# Mutating a minibinder against Ipomoea dirigent protein 22-like

The target is dirigent protein 22-like from Ipomoea.

Target sequence: MASYSFKLTVIFILATVTCSSSAAHDQLKETTISLYFQDYSGGPNATVMQVNRGGVSDDGALKFFEFGSLFVTDDPITEEFDSGSAEVARGQGLYVTSALDGKIAHVVISVVFTGGEYSGSTLQIQGASPQLEKVREVSVVGGTGIFRFARGYATFETVHFNFENHLAVIQFNATVQHY

Starting binder: SKELEIELYQLFMLLMYYLFLMKRLKRKINNEPDGSPDKKEDEKEYDKAEKEADDVMDKIEKVKKEMEEEKKKQ

Predicted complex (target, then binder):
């Protein structure tokens, strides 16, 4: 009788502790992230390549507006504006000029964290990027690791362009809700 | 000045857009029947894009001169 009663008491205590811990881990967080994509659109260090339309001409900037142009990208992402600062992620994915007038690129980009406090996690970025706008807003549609179930929004803003080496420094600002 | 660099970049992107638009319209116009309403409409849009491109090129030259003058003061 005492042994059976003790077993029931331990099971109940364990269940209540487990429930309390599970509830505490389900709190929604909001994380803000400010990072810099180092995007080389041309030259020997290019981080962008157009993958369609064989017989590619040398006027790649004009092709950026051509409906149906498809690009693959793999940009280093740094903590600071300077391209020599710490790389903490890669911006990897594709974008396609998806408007008939050429003004919209649909982006599908993973922010793959390789350093810093989010190393091993990803954010998944998708949206209609208005190519002629100063600030281009897109969605955070998901993530992995600590960003599992992530949702939010992000902006891209070109804050530097070097015409000699084709470097665009693009400020990435994300507001992300996750658990 | 970083403000002038960003202005130059934005003007360059806008110029590339209008040059692209002109190229696209020229291809379309070349395949349209003479005197058709669509050809006349597309020719008007081409002329408008050409004027916009010229205006943007003028602005680019002004910004480039301002950037060059800034360098000389350093």
């Amino acid at each position: 009788m005492a042994s059976y009663s003790f077993k029931l008491t331990v099971i109940f205590i364990l269940a209540t502790v487990t429930c309390s811990s599970s509830a505490a881990h389900d709190q929604l967080k909001e994380t803000t992230i400010s990072l810099y994509f180092q995007d080389y659109s041309g030259g020997p260090n290019a981080t962008v390549m157009q993958v369609n339309r064989g017989g590619v001409s040398d006027d790649g900037a004009l092709k950026f507006f051509e409906f149906g142009s498809l690009f693959v990208t793999d940009d280093p992402i740094t903590e600071e504006f300077d391209s020599g600062s710490a790389e903490v992620a890669r911006g990897q994915g594709l974008y396609v000029t998806s408007a008939l007038d050429g003004k919209i690129a649909h982006v599908v980009i993973s922010v793959v964290f390789t350093g810093g406090e989010y190393s091993g996690s990803t954010l998944q970025i998708q949206g209609a990027s208005p190519q002629l706008e100063k600030v281009r807003e897109v969605s955070v549609v998901g993530g992995t690791g600590i960003f599992r179930f992530a949702r939010g929004y992000a902006t891209f803003e070109t804050v530097h362009f070097n015409f000699e080496n084709h470097l665009a420094v693009i400020q990435f600002n994300a507001t992300v809700q996750h658990y | 000045s970083k403000e002038l660099e960003i202005e130059l970049y934005q003007l360059f992107m806008l110029l590339m857009y209008y040059l692209f638009l002109m190229k696209r319209l020229k291809r379309k116009i070349n395949n349209e029947p003479d005197g058709s309403p669509d050809k006349k409409e597309d020719e008007k849009e081409y002329d408008k894009a050409e004027k916009e491109a010229d205006d943007v090129m003028d602005k680019i030259e002004k910004v480039k001169k301002e950037m060059e003058e800034e360098k000389k003061k350093q």

All structures here are computed, and every effect on binding is inferred from them rather than measured.

## The middle of the first helix and the target's loops

The first step is M16K/R27Q, on the binder's first helix. M16 rests against target A61 and L62, and R27 forms a salt bridge with target E66. The pair seems binding-neutral in the prediction, so the starting design remains the reference. K16 lies against target F65, Q27 finds no steady partner, and binder K23 loses its bridge to target D59. Neither bridge appears essential.

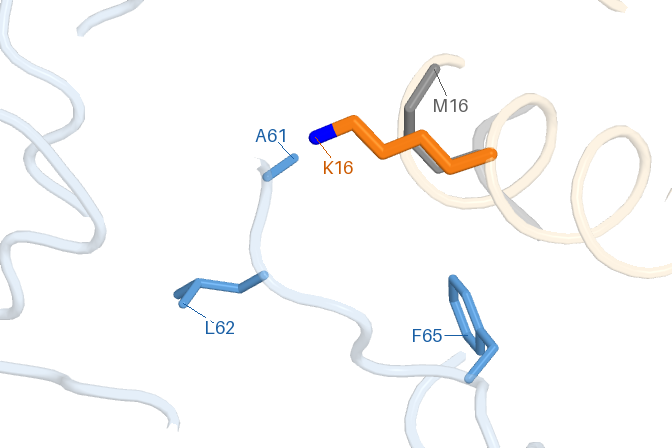
M16K beside target A61, L62 and F65, with the old side chain gray, the new one orange and target residues blue. The close-ups each come from a single predicted structure, whose polar contacts are dashed; the text counts only contacts that most of the models share.

Next comes Y17K/K23E. Y17 sits against target F65, K103 and L132 and hydrogen-bonds to the backbone of D101, while K23 pairs with target D59. With these mutations, the binder is expected to attach far less firmly. It has no reliable placement, so there are no contacts to read. Losing the ring could be responsible, as could putting like charges near target K103 and D59.

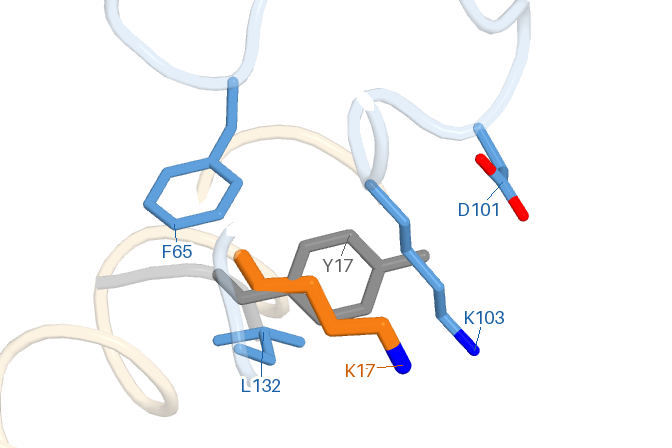
Y17K with target F65, D101, K103 and L132.

E5L/Y17L replaces the same tyrosine, along with E5, which hydrogen-bonds to target H160. This variant is predicted to bind far worse, and again its position is uncertain. Leucine keeps position 17 hydrophobic, so that property alone may be insufficient, though the change at 5 could also contribute.

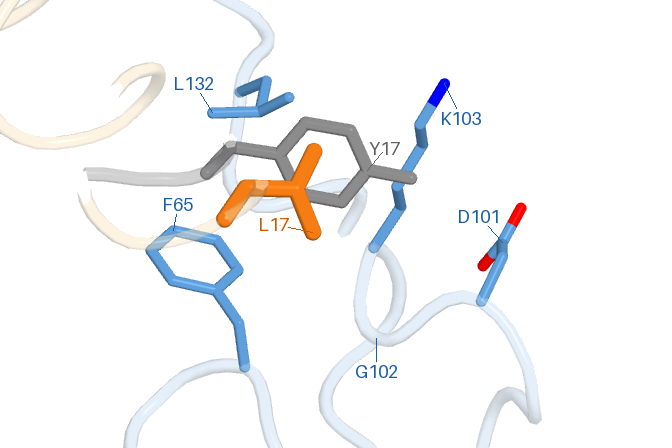
Y17L with target F65, D101, G102, K103 and L132.

In L8F/F20L, the outgoing L8 touches target F163, and F20 lies on target F65 and E66. The pair seems to hurt predicted binding badly. Both new residues keep those partners, but binder M16 leaves target L62, Y17 loses its hydrogen bond and R27 its salt bridge. A smaller residue at 20 may seat the helix less well against the loops.

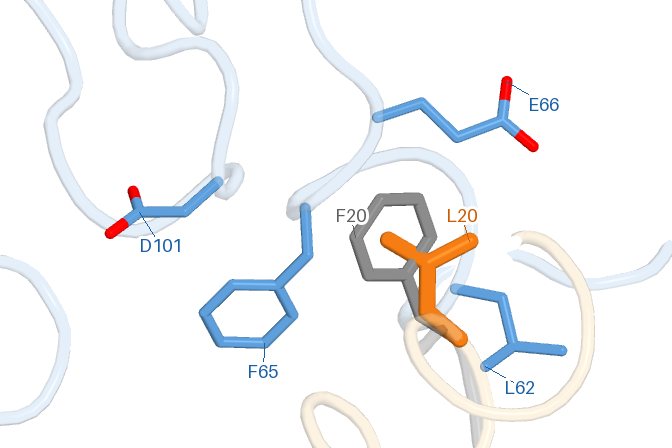
F20L with target L62, F65, E66 and D101.

L8I/R24A alters the leucine on target F163 and the arginine that hydrogen-bonds to the backbone of target L100. Carrying both, the binder should hold less firmly in the model. I8 still meets F163, A24 makes no lasting contact, and binder R27 moves from target E66 to V56. Alanine is probably too short to reach the loop, although branching at 8 may also cost something.

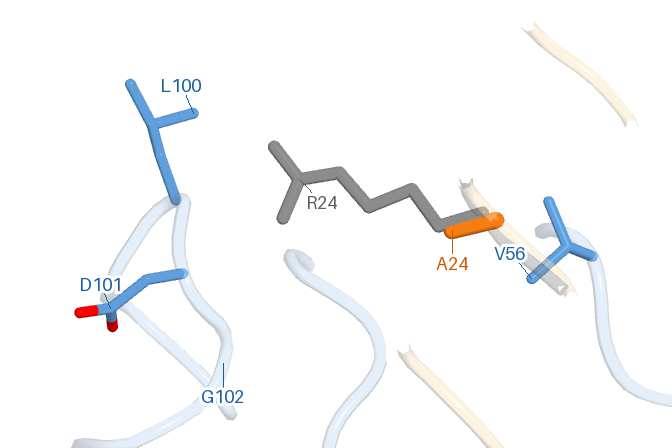
R24A with target V56, L100, D101 and G102.

L8V/Y17H shrinks both the leucine on target F163 and the tyrosine among target F65, K103 and L132. The variant is computed to bind worse. Those contacts survive, but the hydrogen bond to target D101 goes. Binder M16 shifts to target F65, and K23 switches from target D59 to E66. Histidine may be too small and polar for this largely nonpolar site.

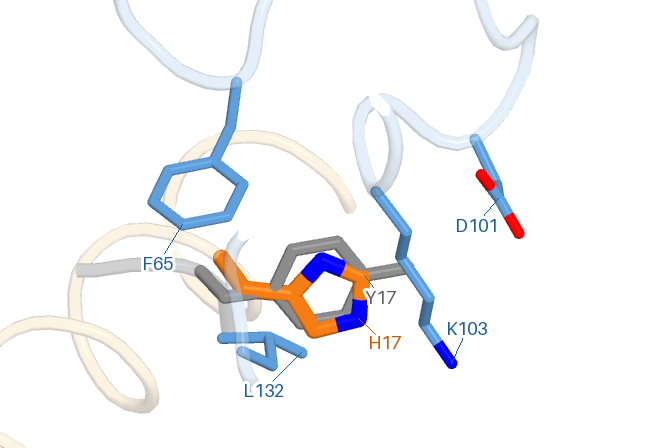
Y17H with target F65, D101, K103 and L132.

## Around target H160 and F163

E5Q/L8W/F12L changes the hydrogen-bond partner of target H160 and two residues that lie on target F163. The combination seems to weaken modelled binding. Q5 keeps the hydrogen bond, and W8 and L12 both still touch F163, so the contacts leave the decline unexplained.

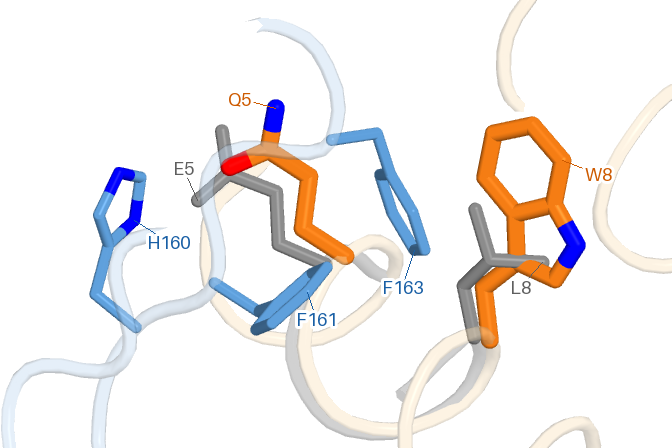
E5Q and L8W with target H160, F161 and F163.

## The rings on either side of target F65

Y17F/F20Y removes a hydroxyl from the ring bonded to the target's D101 backbone and adds one to the ring on target F65 and E66. With this exchange, the binder is predicted to attach more firmly, and it becomes the reference. F17 keeps target F65, K103 and L132 without the hydrogen bond. Y20 adds target L62 and bonds to the backbone of F67. Binder F12 gains target A61, M16 gains F65, and K23 takes over E66 from R27. Plausibly, 17 mainly needs a ring, while a hydroxyl at 20 satisfies an exposed backbone group.

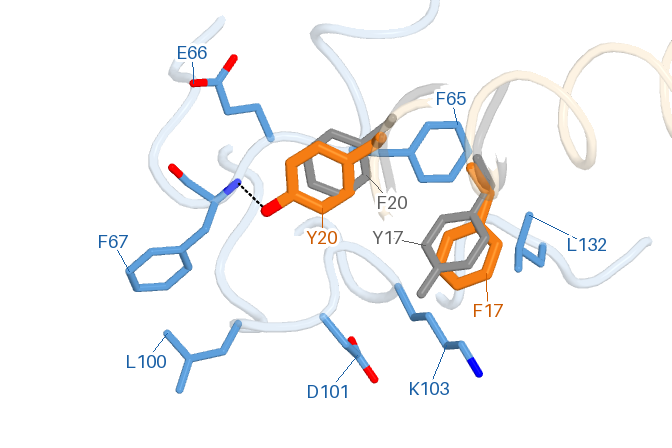
F20Y and Y17F with target F65, E66, F67, L100, D101, K103 and L132.

Y20F/K23W takes away the hydroxyl bonded to target F67 and the lysine paired with target E66. The variant is expected to bind far worse, with no trustworthy placement. Phenylalanine at 20 was tolerated in the starting design, so the bulky W23, or having no hydroxyl on either ring, may be the difficulty.

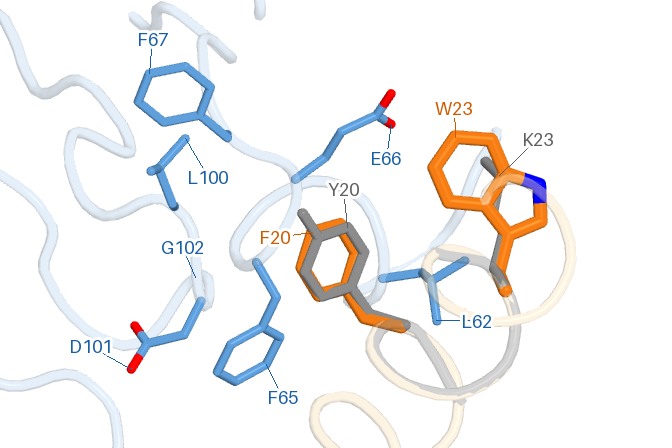
Y20F and K23W, laid onto the reference pose, with target L62, F65, E66, F67 and L100 to G102.

F17I/R24Y replaces the ring on target F65, K103 and L132 and the arginine engaging target L100 and D101. Predicted binding seems to suffer greatly. I17 keeps the ring's partners and adds G102, but Y24 has no stable contact. Binder F12 and M16 leave target A61, and Y20 leaves L62. A branched side chain at 17 may shift the helix in a way a flat ring does not.

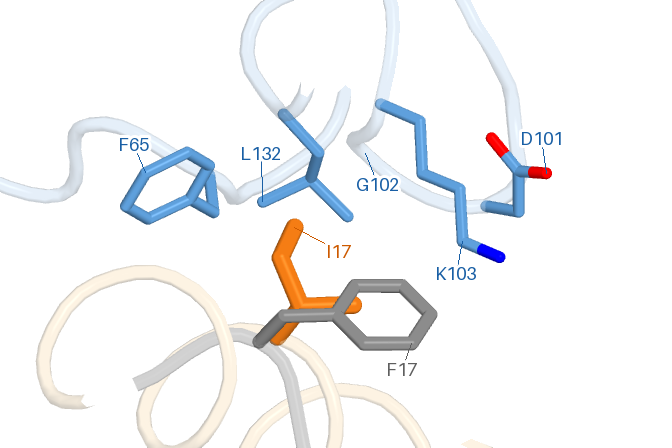
F17I with target F65, D101, G102, K103 and L132.

L8Y/F17R again changes that ring, together with the leucine on target F163. So mutated, the binder is modelled as holding less firmly. Y8 stays on F163. R17 retains the ring's contacts and adds a salt bridge and a backbone hydrogen bond to target D101, but brings its charge close to target K103. The contacts with target A61 and L62 slip as before. Repulsion and poorer shape may outweigh the new bonds.

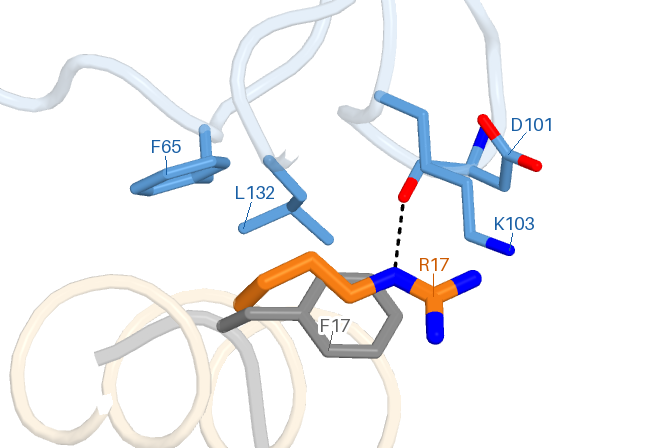
F17R with target F65, D101, K103 and L132.

## The helix tip and the target's strand

K2L/M16L changes a lysine with no steady partner and the methionine on target A61 and F65. This variant is predicted to bind about the same, and the reference stands. L2 reaches target F81 and H160, binder I6 gains target T158, and L16 keeps only F65. Meanwhile, binder F12 loses target A61 and F163, and Y20 loses L62. Gains at the tip may offset losses further along.

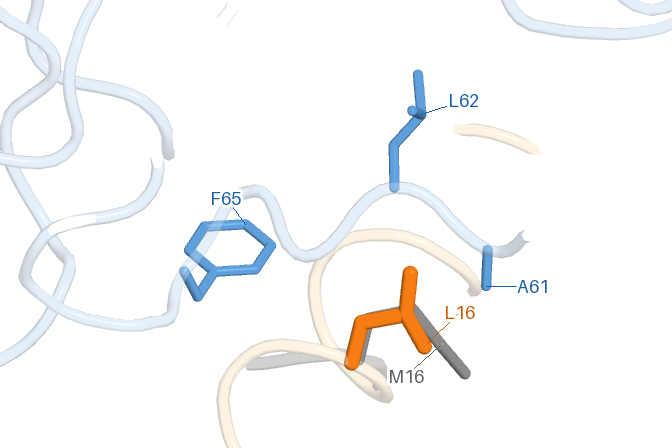
M16L with target A61, L62 and F65.

K2R/I6L/R24Y combines that unengaged lysine, the isoleucine on target V159 and H160, and the arginine at target L100 and D101. The three seem to help computed binding and give the new reference. R2 lies against target F81 and H160, L6 extends to T158, and Y24 now settles on L100 and D101. Binder Y9 gains target F163 and M13 gains F64, while E5's hydrogen bond and the A61 contacts disappear. Broader packing at both ends is a likely reason, though no single mutation can be credited. Y24's earlier lack of contact suggests that it depends on its neighbours, perhaps F17.

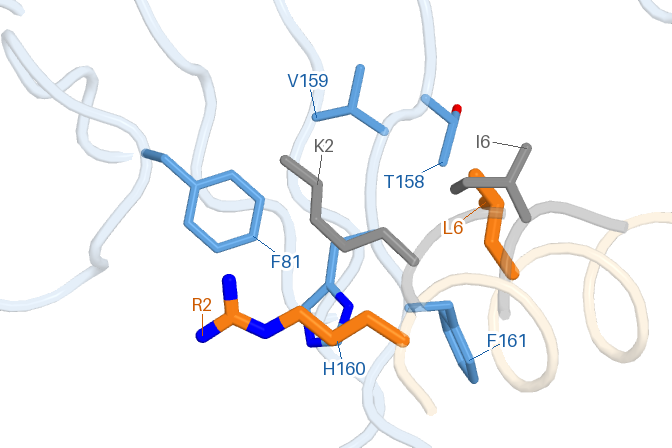
I6L and K2R with target F81, T158, V159, H160 and F161.

## Along the binding face

Before E5K/Y20P/K23E, E5 touches target F163 and K23 only grazes target E66. Y20 covers target F65, E66, D101 and G102 and bonds to the backbones of F67 and L100. Carrying these mutations, the binder is expected to attach far less firmly. P20 and E23 have no steady contacts, and K5 merely brushes target F161 and F163. Binder Y9, M13 and Y24 each lose a partner. Proline probably does much of the damage, since it removes a ring bridging two loops and tends to kink helices.

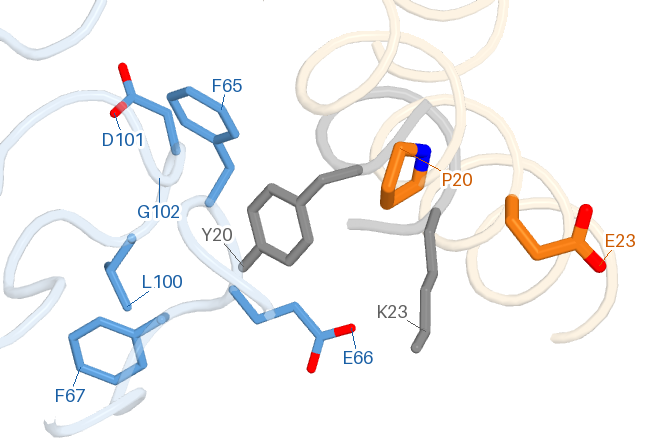
Y20P and K23E with target F65, E66, F67, L100, D101 and G102.

L8I/Y9M changes the leucine on target F163 and the tyrosine spanning target T158, F161 and F163. The variant is predicted to bind worse. Both new residues keep the same partners, so the contacts do not show why.

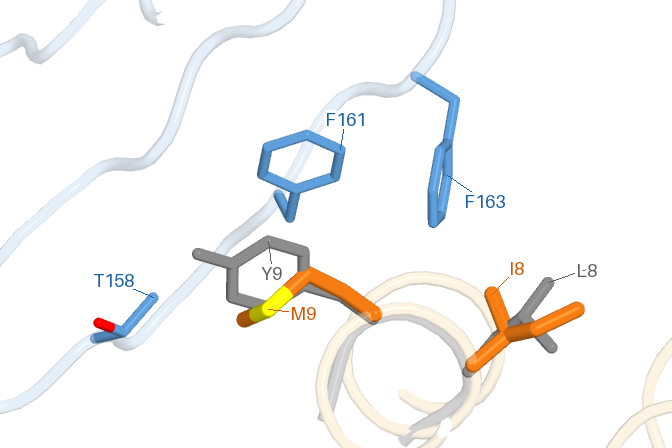
Y9M and L8I with target T158, F161 and F163.

E5D/M16Q shortens the acid touching target F163 and puts an amide in place of the methionine on target F65. The pair seems to improve modelled binding and is carried forward as the reference. D5 stays on F163, though binder Y9 leaves it. Q16 keeps F65 and hydrogen-bonds to the backbones of target L62 and F64. An amide can both donate and accept hydrogen bonds, which may suit this loop, but D5 could share the credit.

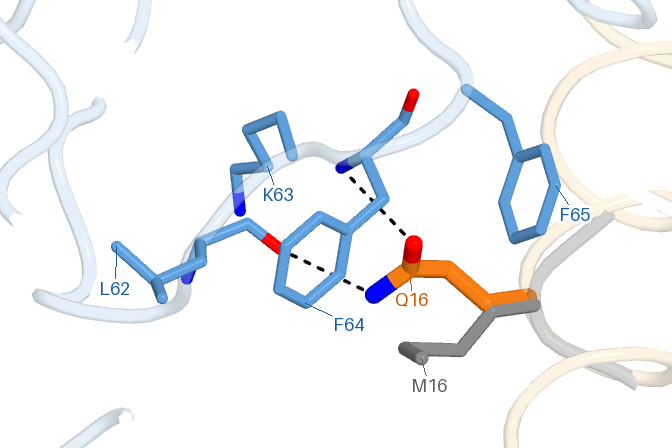
M16Q with target L62, K63, F64 and F65.

Y9Q/F17L removes two rings, one on target T158 and F161, the other on target F65, K103 and L132. Without them, the binder is expected to hold far less firmly, and it cannot be placed with confidence. This echoes the earlier leucine at 17, although losing Y9 may matter too.

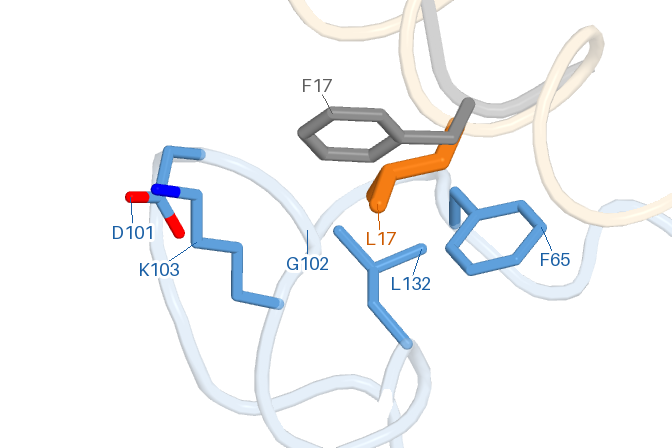
F17L, laid onto the reference pose, with target F65, D101, G102, K103 and L132.

Q16S/F17M/Y20W changes all three residues gathered around target F65, including the backbone-bonding Q16 and Y20. The variant is computed to bind worse. S16 touches F65 without hydrogen bonds, and M17 keeps the ring's partners. W20 bonds to the backbones of target F65 and L100, rather than F67 and L100. Binder L14 gains target L132, but M13 loses F64 and Y24 loses D101. Serine is probably too short, and tryptophan may displace its neighbours.

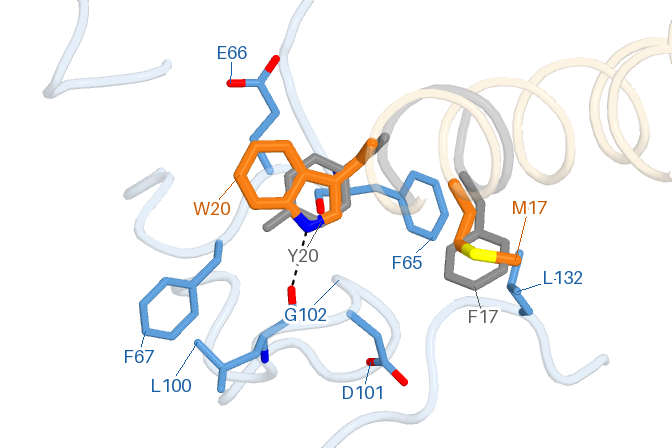
Y20W and F17M with target F65, E66, F67, L100, D101, G102 and L132.

## What the target wants from a binder

The best design carries K2R/E5D/I6L/M16Q/Y17F/F20Y/R24Y. It has a confidently modelled interface and is predicted to bind far better than the start.

Final binder: SRELDLELYQLFMLLQFYLYLMKYLKRKINNEPDGSPDKKEDEKEYDKAEKEADDVMDKIEKVKKEMEEEKKKQ

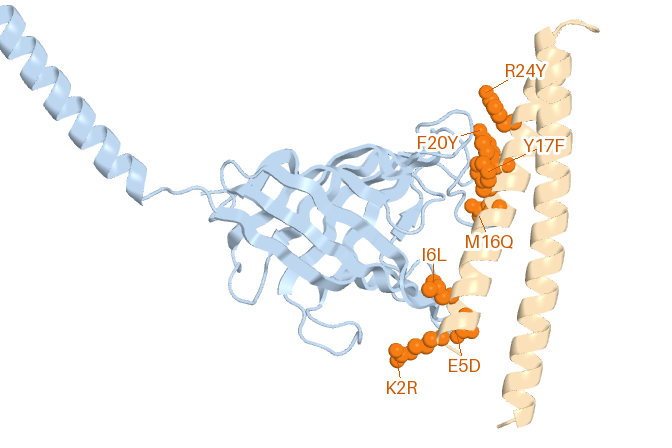
The final complex, with the target pale blue, the binder pale orange and the changed side chains as orange spheres.

The predictions favor a single helix spanning the target's strand and its loops around F65 and D101. Near the strand, they favor binder R2 on target F81 and H160, L6 on T158 to H160, and Y9 on T158 and F161. Binder D5, L8 and F12 surround target F163, and every variant that replaces L8 fares worse.

At the loops, they favor nonpolar M13 on target F64 and F65, an amide at 16 that reaches the backbone, and phenylalanine at 17 against target F65, K103 and L132. Tyrosine at 20 bonds to two target loops, and tyrosine at 24 covers target L100 and D101.

They disfavor aliphatic, basic or histidine side chains at 17, leucine, proline or tryptophan at 20, and loss of the ring at 9, while the salt bridges from 23 and 27 look dispensable. Because the mutations always come in groups, each of these preferences remains an inference.